A single tyrosine stands at one edge of this site on the cell division protein SepF from Frankiaceae. Beside it runs a helix whose surface passes from charged side chains to small and nonpolar ones. The binder designed against it was an 87-residue minibinder.

Target sequence, possibly one domain of the protein: MSDDASPDEEALVFEVADYGDAHHAITAYRENGVVIVDYRAADEATQRRVADICTGASLARGFSPFRLATGVYFLTTGRFPTRTERQKFRD

Starting binder sequence: KKKKKKKGKKKEEKLEFNKLFLETFLIYYAEALKRFRKKRKSGDDDDDDDEDQEEMFKTLKKRLKDYKKLMPKEFEEAMKIVKELLK

Co-folded model of the target and the binder:
């Protein structure tokens, strides 16, 4: 296999401000397998619900979400976040 | 940011949002519960590395109670759907 498919160390990032944005992110998680959900722009009530959906979706697949920062989740199907992904959201 | 909606629209949009959210949340909650029940029935995972995920699931269970208190009608409707899926 070619190494042209660089091991892309940056999952797609979904900026979530409302439920519709969250729905898109979770759909991509089920289709793509690794996504980052950044819900820091959402209000407090929405942030809680987004976090709960992300957690539920991950557990339903047998995985735990990774918290890259307050309000930023990494949803996985088996791999850990890379250093680049972690540093993108460092406080 | 003007994220606030007006009076009547705000109520209706919040109800729709709560309803859609709750159905989605409970579907994933039920799928996760099904996975945990499957492991418990096999009887050999009672204290393995599943504890991290069980802790998160306990948090979701607590959230479920909060959502039932906050939106009881939507919760009851969504629970009927989830119970049929869990049968």

All structures here were predicted, and the outcomes were computed from their interfaces rather than measured.

At the start, the binder's second helix laid Phe17, Leu20, Phe21 and Thr24 against that tyrosine, the target's Tyr19, and continued along the site to Arg35. Its third helix ran back alongside, bringing Leu60, Arg63 and Tyr67 around the target's Asp52.

## Threonine at 35

Threonine in place of Arg35 ranked about level with the starting design. The arginine had hydrogen-bonded to the backbone of the target's Ala60 and rested against Arg61 and Gly62. Threonine kept the bond and, with the binder's Ala32, settled against Ala60, suggesting that neither length nor positive charge was essential. The substitution was not kept.

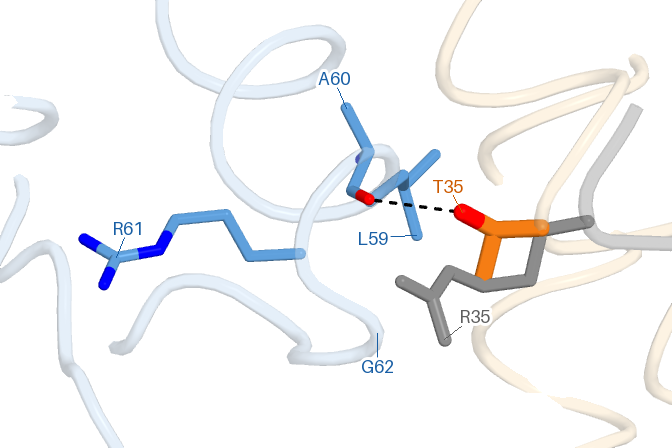
Threonine (orange) in place of Arg35 (gray), with the target's Leu59, Ala60, Arg61 and Gly62 in blue. Throughout, dashed lines are the polar contacts of just the one model drawn; the discussion ignores those that don't recur across predictions.

## Threonine at 56, lysine at 63

A variant with threonine in place of Met56 and lysine in place of Arg63, both on the third helix, ranked far lower than the starting design. Methionine had spanned the target's Thr55, Leu59, Ser64 and Pro65, whereas threonine reached only Leu59. Lysine preserved the salt bridge to the target's Asp52 but lost contact with Arg48. Reduced packing was a plausible cause, though neither substitution was tested alone, and both were dropped.

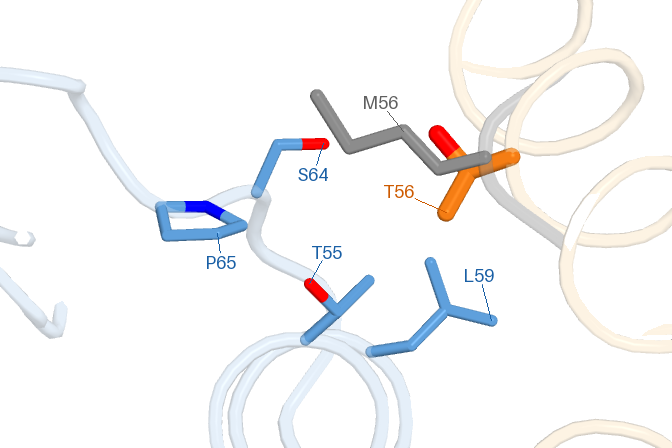
Threonine in place of Met56, with the target's Thr55, Leu59, Ser64 and Pro65.

## Lysine at 35, phenylalanine at 67

Lysine in place of Arg35, together with phenylalanine in place of Tyr67, was computed to be strongly unfavorable and was discarded. The variant could not be placed reliably on the target, so its contacts were unknown. Phenylalanine lacks the hydroxyl with which Tyr67 had bonded to the target's Asp52, a possible explanation that could not be separated from the effect of the lysine.

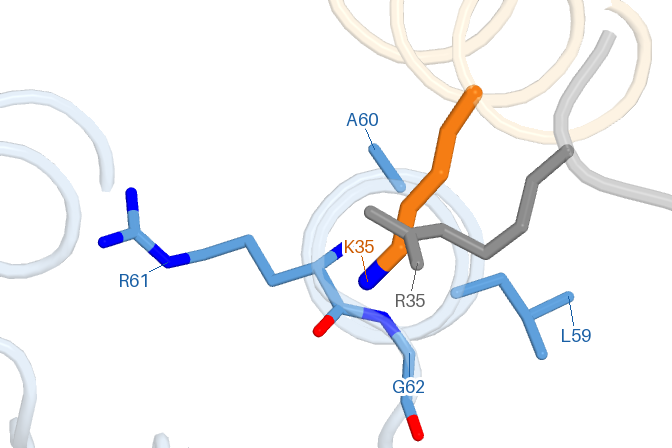
Lysine in place of Arg35, with the target's Leu59, Ala60, Arg61 and Gly62.

## Aspartate at 35

With aspartate in place of Arg35, the binder underperformed the starting design in silico. The new side chain only grazed the target's Leu59, Ala60 and Gly62, and farther away the binder's Leu20 and Phe21 each lost an interaction with the target's Tyr19. Unlike arginine or threonine, a charged aspartate cannot donate a hydrogen bond, so it may have been ill suited to the backbone carbonyls at the end of the target helix. Arg35 stayed.

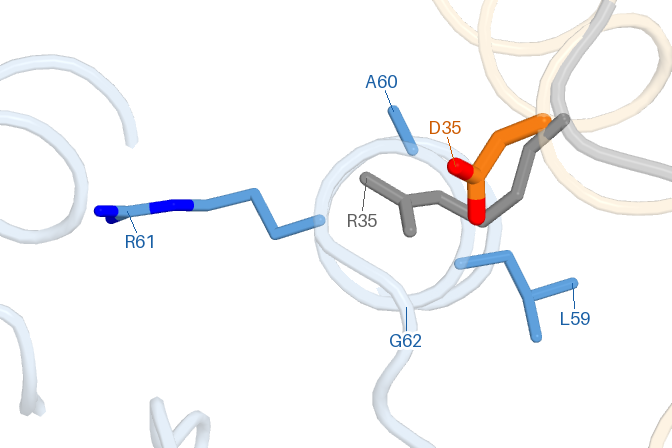
Aspartate in place of Arg35, with the target's Leu59, Ala60, Arg61 and Gly62.

## Isoleucine at 70

Isoleucine in place of Leu70, on the third helix, left the ranking essentially unchanged. Leucine had only brushed the target's Arg49, and isoleucine made no lasting contact, so there was apparently little to lose. The starting design remained the running best.

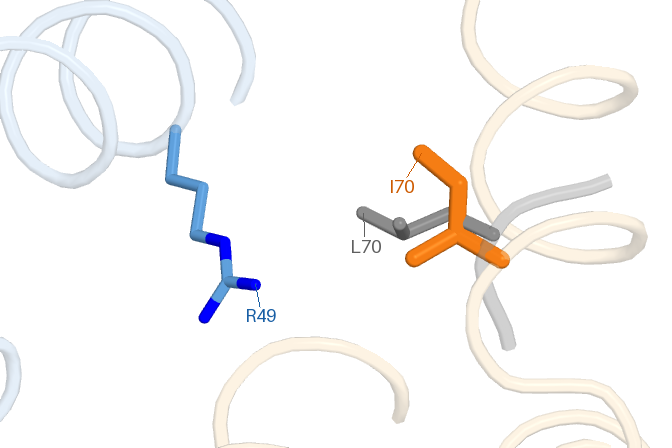
Isoleucine in place of Leu70, with the target's Arg49.

## Tyrosine at 20

Tyrosine in place of Leu20 was computed to be roughly neutral. The ring lay against the target's Tyr19 and extended to His23, but the backbone hydrogen bond to Tyr19 disappeared, as did packing between Tyr19 and the binder's Thr24. Gains and losses may have cancelled, and leucine was retained.

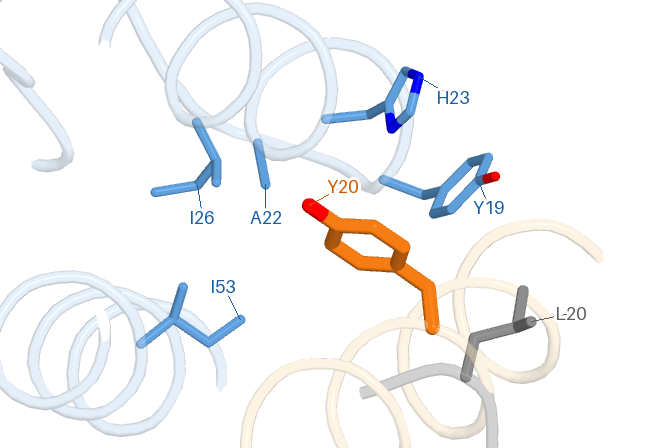
Tyrosine in place of Leu20, with the target's Tyr19, Ala22, His23, Ile26 and Ile53.

## Serine at 18, threonine at 60

Serine in place of Asn18, combined with threonine in place of Leu60, underperformed the running best by a wide margin in silico. On the second helix, Asn18 had hydrogen-bonded to the target's Arg49, while Leu60 on the third had covered the target's Asp52 and Thr55. The shorter replacements might have fallen short of those partners, but no dependable model of the complex emerged to show this. Neither was kept.

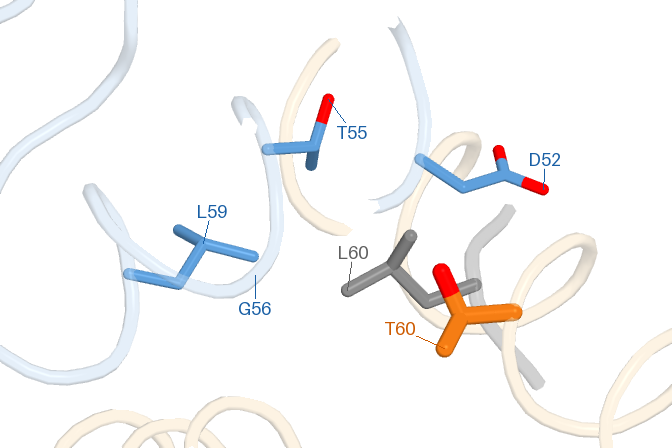
Threonine in place of Leu60, with the target's Asp52, Thr55, Gly56 and Leu59.

## Threonine at 25, methionine at 53

The variant carrying threonine in place of Phe25 and methionine in place of Gln53 ranked lower and was set aside. On the second helix, a ring lying over the target's Asp52 gave way to a small side chain that scarcely reached Ile53. On the third, methionine still touched the target's Leu59 but lacked glutamine's hydrogen bond to the Gly62 backbone. The binder's Leu60 also lost contact with the target's Thr55. Either substitution could have been responsible.

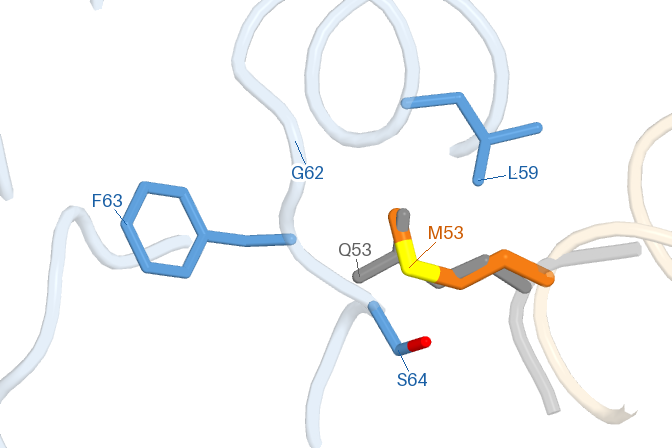
Methionine in place of Gln53, with the target's Leu59, Gly62, Phe63 and Ser64.

## Glutamate at 17

Glutamate in place of Phe17 outperformed the starting design in silico and became the running best. The contacts did not explain why. Phenylalanine had leaned on the target's Tyr19 and Arg49, glutamate found no steady partner, and the binder's Tyr67 also lost its packing against Arg49. A negative charge may simply have suited this edge of the interface, near an arginine, better than a nonpolar ring.

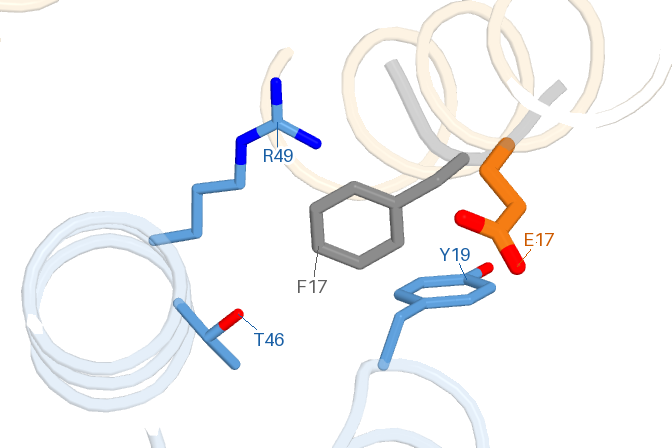
Glutamate in place of Phe17, with the target's Tyr19, Thr46 and Arg49.

## Isoleucine at 20, serine at 21

Added to the Glu17 design, isoleucine in place of Leu20 and serine in place of Phe21 were computed to be unfavorable. Isoleucine lost leucine's hold on the target's Tyr19. Serine still touched Tyr19 but not Arg49 or Ile53, which the phenyl ring had also covered. The thinner packing probably cost the pair, and neither was carried forward.

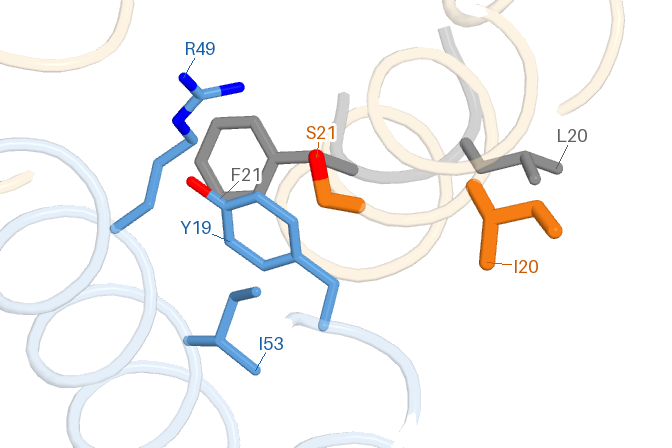
Serine in place of Phe21 and isoleucine in place of Leu20, with the target's Tyr19, Arg49 and Ile53.

## Aspartate at 20, leucine at 31

A variant with aspartate in place of Leu20 and leucine in place of Glu31 ranked higher than the running best. Aspartate stayed against the target's Tyr19 and hydrogen-bonded to both Tyr19 and His23, whose side chains can donate to a carboxylate. Farther along the second helix, Glu31 had by then only a glancing contact with the target's Arg30 and Ala60, and leucine merely skimmed Ala60.

The new bonds offered the likelier explanation, although neither substitution was isolated. There were losses too: the binder's Thr24 gave up its bond to the target's Tyr19, and its Tyr28 left the target's Arg30. Both substitutions joined Glu17 in the running best.

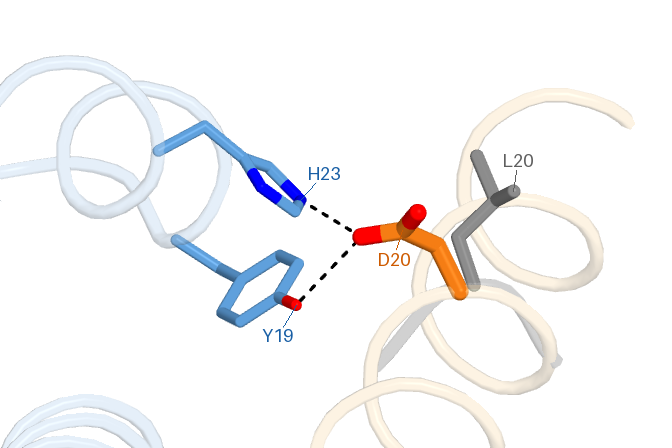
Aspartate in place of Leu20, with the target's Tyr19 and His23.

## Tyrosine at 21, isoleucine at 60

Tyrosine in place of Phe21, paired with isoleucine in place of Leu60, ranked far lower and was rejected. The prediction gave no trustworthy arrangement of the two proteins. An added hydroxyl might have fitted poorly among the target's Tyr19, Arg49 and Ile53, or isoleucine's branching near the backbone might have disturbed packing over Asp52 and Thr55.

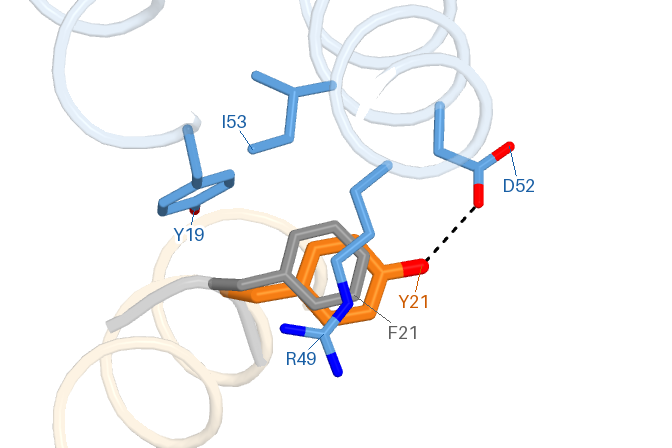
Tyrosine in place of Phe21, with the target's Tyr19, Arg49, Asp52 and Ile53.

## Glycine at 10

Glycine in place of Lys10 made no appreciable difference in silico and was not adopted. Neither residue, in this binder loop, held a contact with the target. Elsewhere the binder's Phe57 gained packing while its Asp20 and Tyr67 lost some, with no evident net effect.

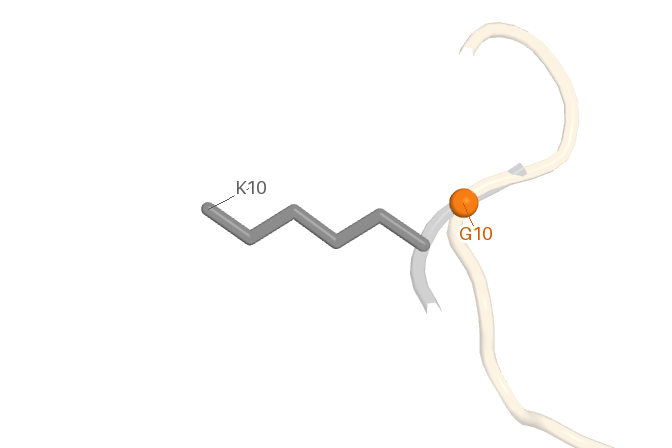
Glycine in place of Lys10, with no target residue near enough to draw.

## Tyrosine at 1, arginine at 6

With tyrosine in place of Lys1 and arginine in place of Lys6, the binder ranked about even with the running best, which was retained. These positions, at the chain's start and in its first helix, did not steadily engage the target before or after.

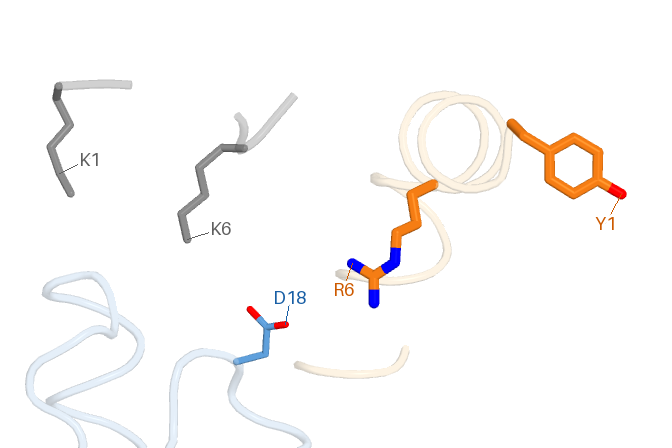
Arginine in place of Lys6 and tyrosine in place of Lys1, with the target's Asp18 and the old binder laid onto the new pose.

## Glutamine at 21, tryptophan at 31

Glutamine in place of Phe21, along with tryptophan in place of Leu31, was computed to be highly unfavorable. No reliable binding geometry was found. Loss of the phenyl ring from the target's Tyr19, Arg49 and Ile53 would fit the other variants at position 21, although the bulky tryptophan could also have interfered. Both were dropped.

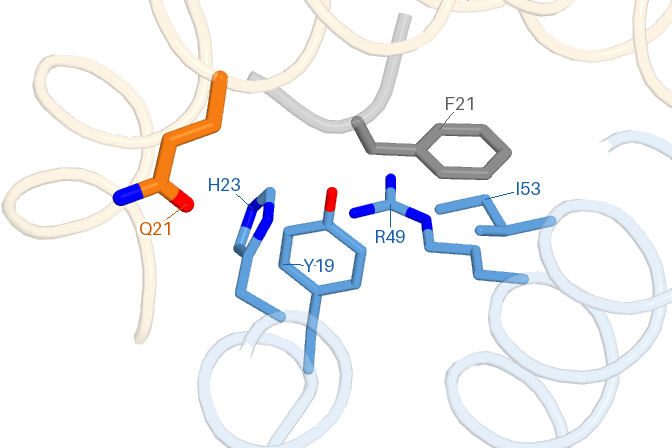
Glutamine in place of Phe21, laid onto the earlier design's pose, with the target's Tyr19, His23, Arg49 and Ile53.

## Valine at 24

Valine in place of Thr24 underperformed the running best in silico. Exchanging a hydroxyl for a methyl preserved contact with the target's Ile53 and added contact with His23. However, the binder's Asp20 lost its hydrogen bond to His23, and its Tyr28 no longer met Ile53. The methyl may have disrupted a polar arrangement worth more than the added packing, and threonine stayed.

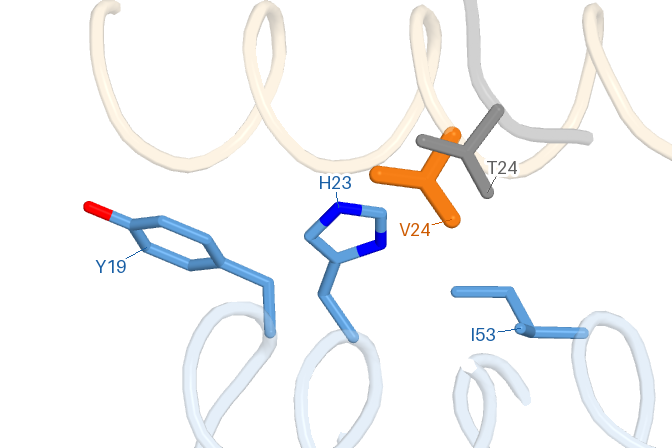
Valine in place of Thr24, with the target's Tyr19, His23 and Ile53.

## The resulting design

The best design overall carried glutamate in place of Phe17, aspartate in place of Leu20 and leucine in place of Glu31. It ranked far higher than the start, and its interface was predicted with confidence.

Final binder sequence: KKKKKKKGKKKEEKLEENKDFLETFLIYYALALKRFRKKRKSGDDDDDDDEDQEEMFKTLKKRLKDYKKLMPKEFEEAMKIVKELLK

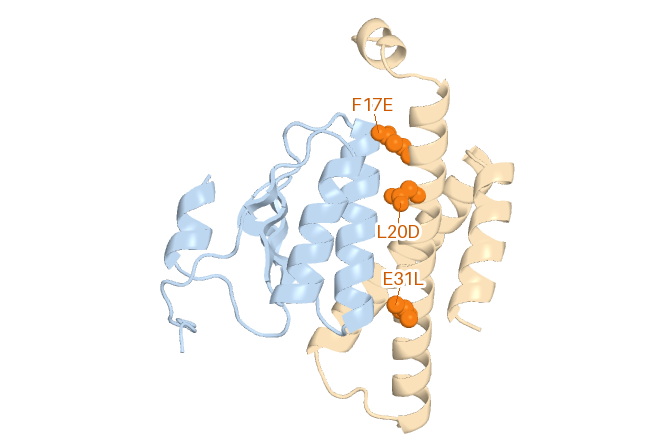
The final complex, with the target in pale blue, the binder in pale orange and the side chains that differ from the start as orange spheres.

## What the predictions favored

Around the target's Tyr19 and His23, the predictions favored polar binder residues: glutamate over phenylalanine at 17, threonine over valine at 24 and, in company with Leu31, a hydrogen-bond-accepting aspartate at 20. Next to these they favored phenylalanine at 21, bridging the target's Tyr19, Arg49 and Ile53. Every variant that replaced it ranked lower, though each carried a second substitution.

Along the target helix, the modelled interface rested on an amide at binder position 18 bonding to Arg49, and on the binder's Phe25, Leu60, Arg63 and Tyr67, which surrounded Asp52 with packing, a salt bridge and a hydrogen bond. Beyond them, the binder's Tyr28 and Ala32 covered nonpolar surface, while Gln53 bonded to the backbone of the following target loop and the long Met56 lay across it. Position 35 accepted arginine or threonine.

The predictions argued against aspartate at 35 and, on the evidence of paired substitutions only, against shortening the large packing residues or removing hydrogen-bonding groups. Even conservative pairs were costly at the heart of the interface, whereas substitutions at binder positions 1, 6, 10 and 70 made little computed difference.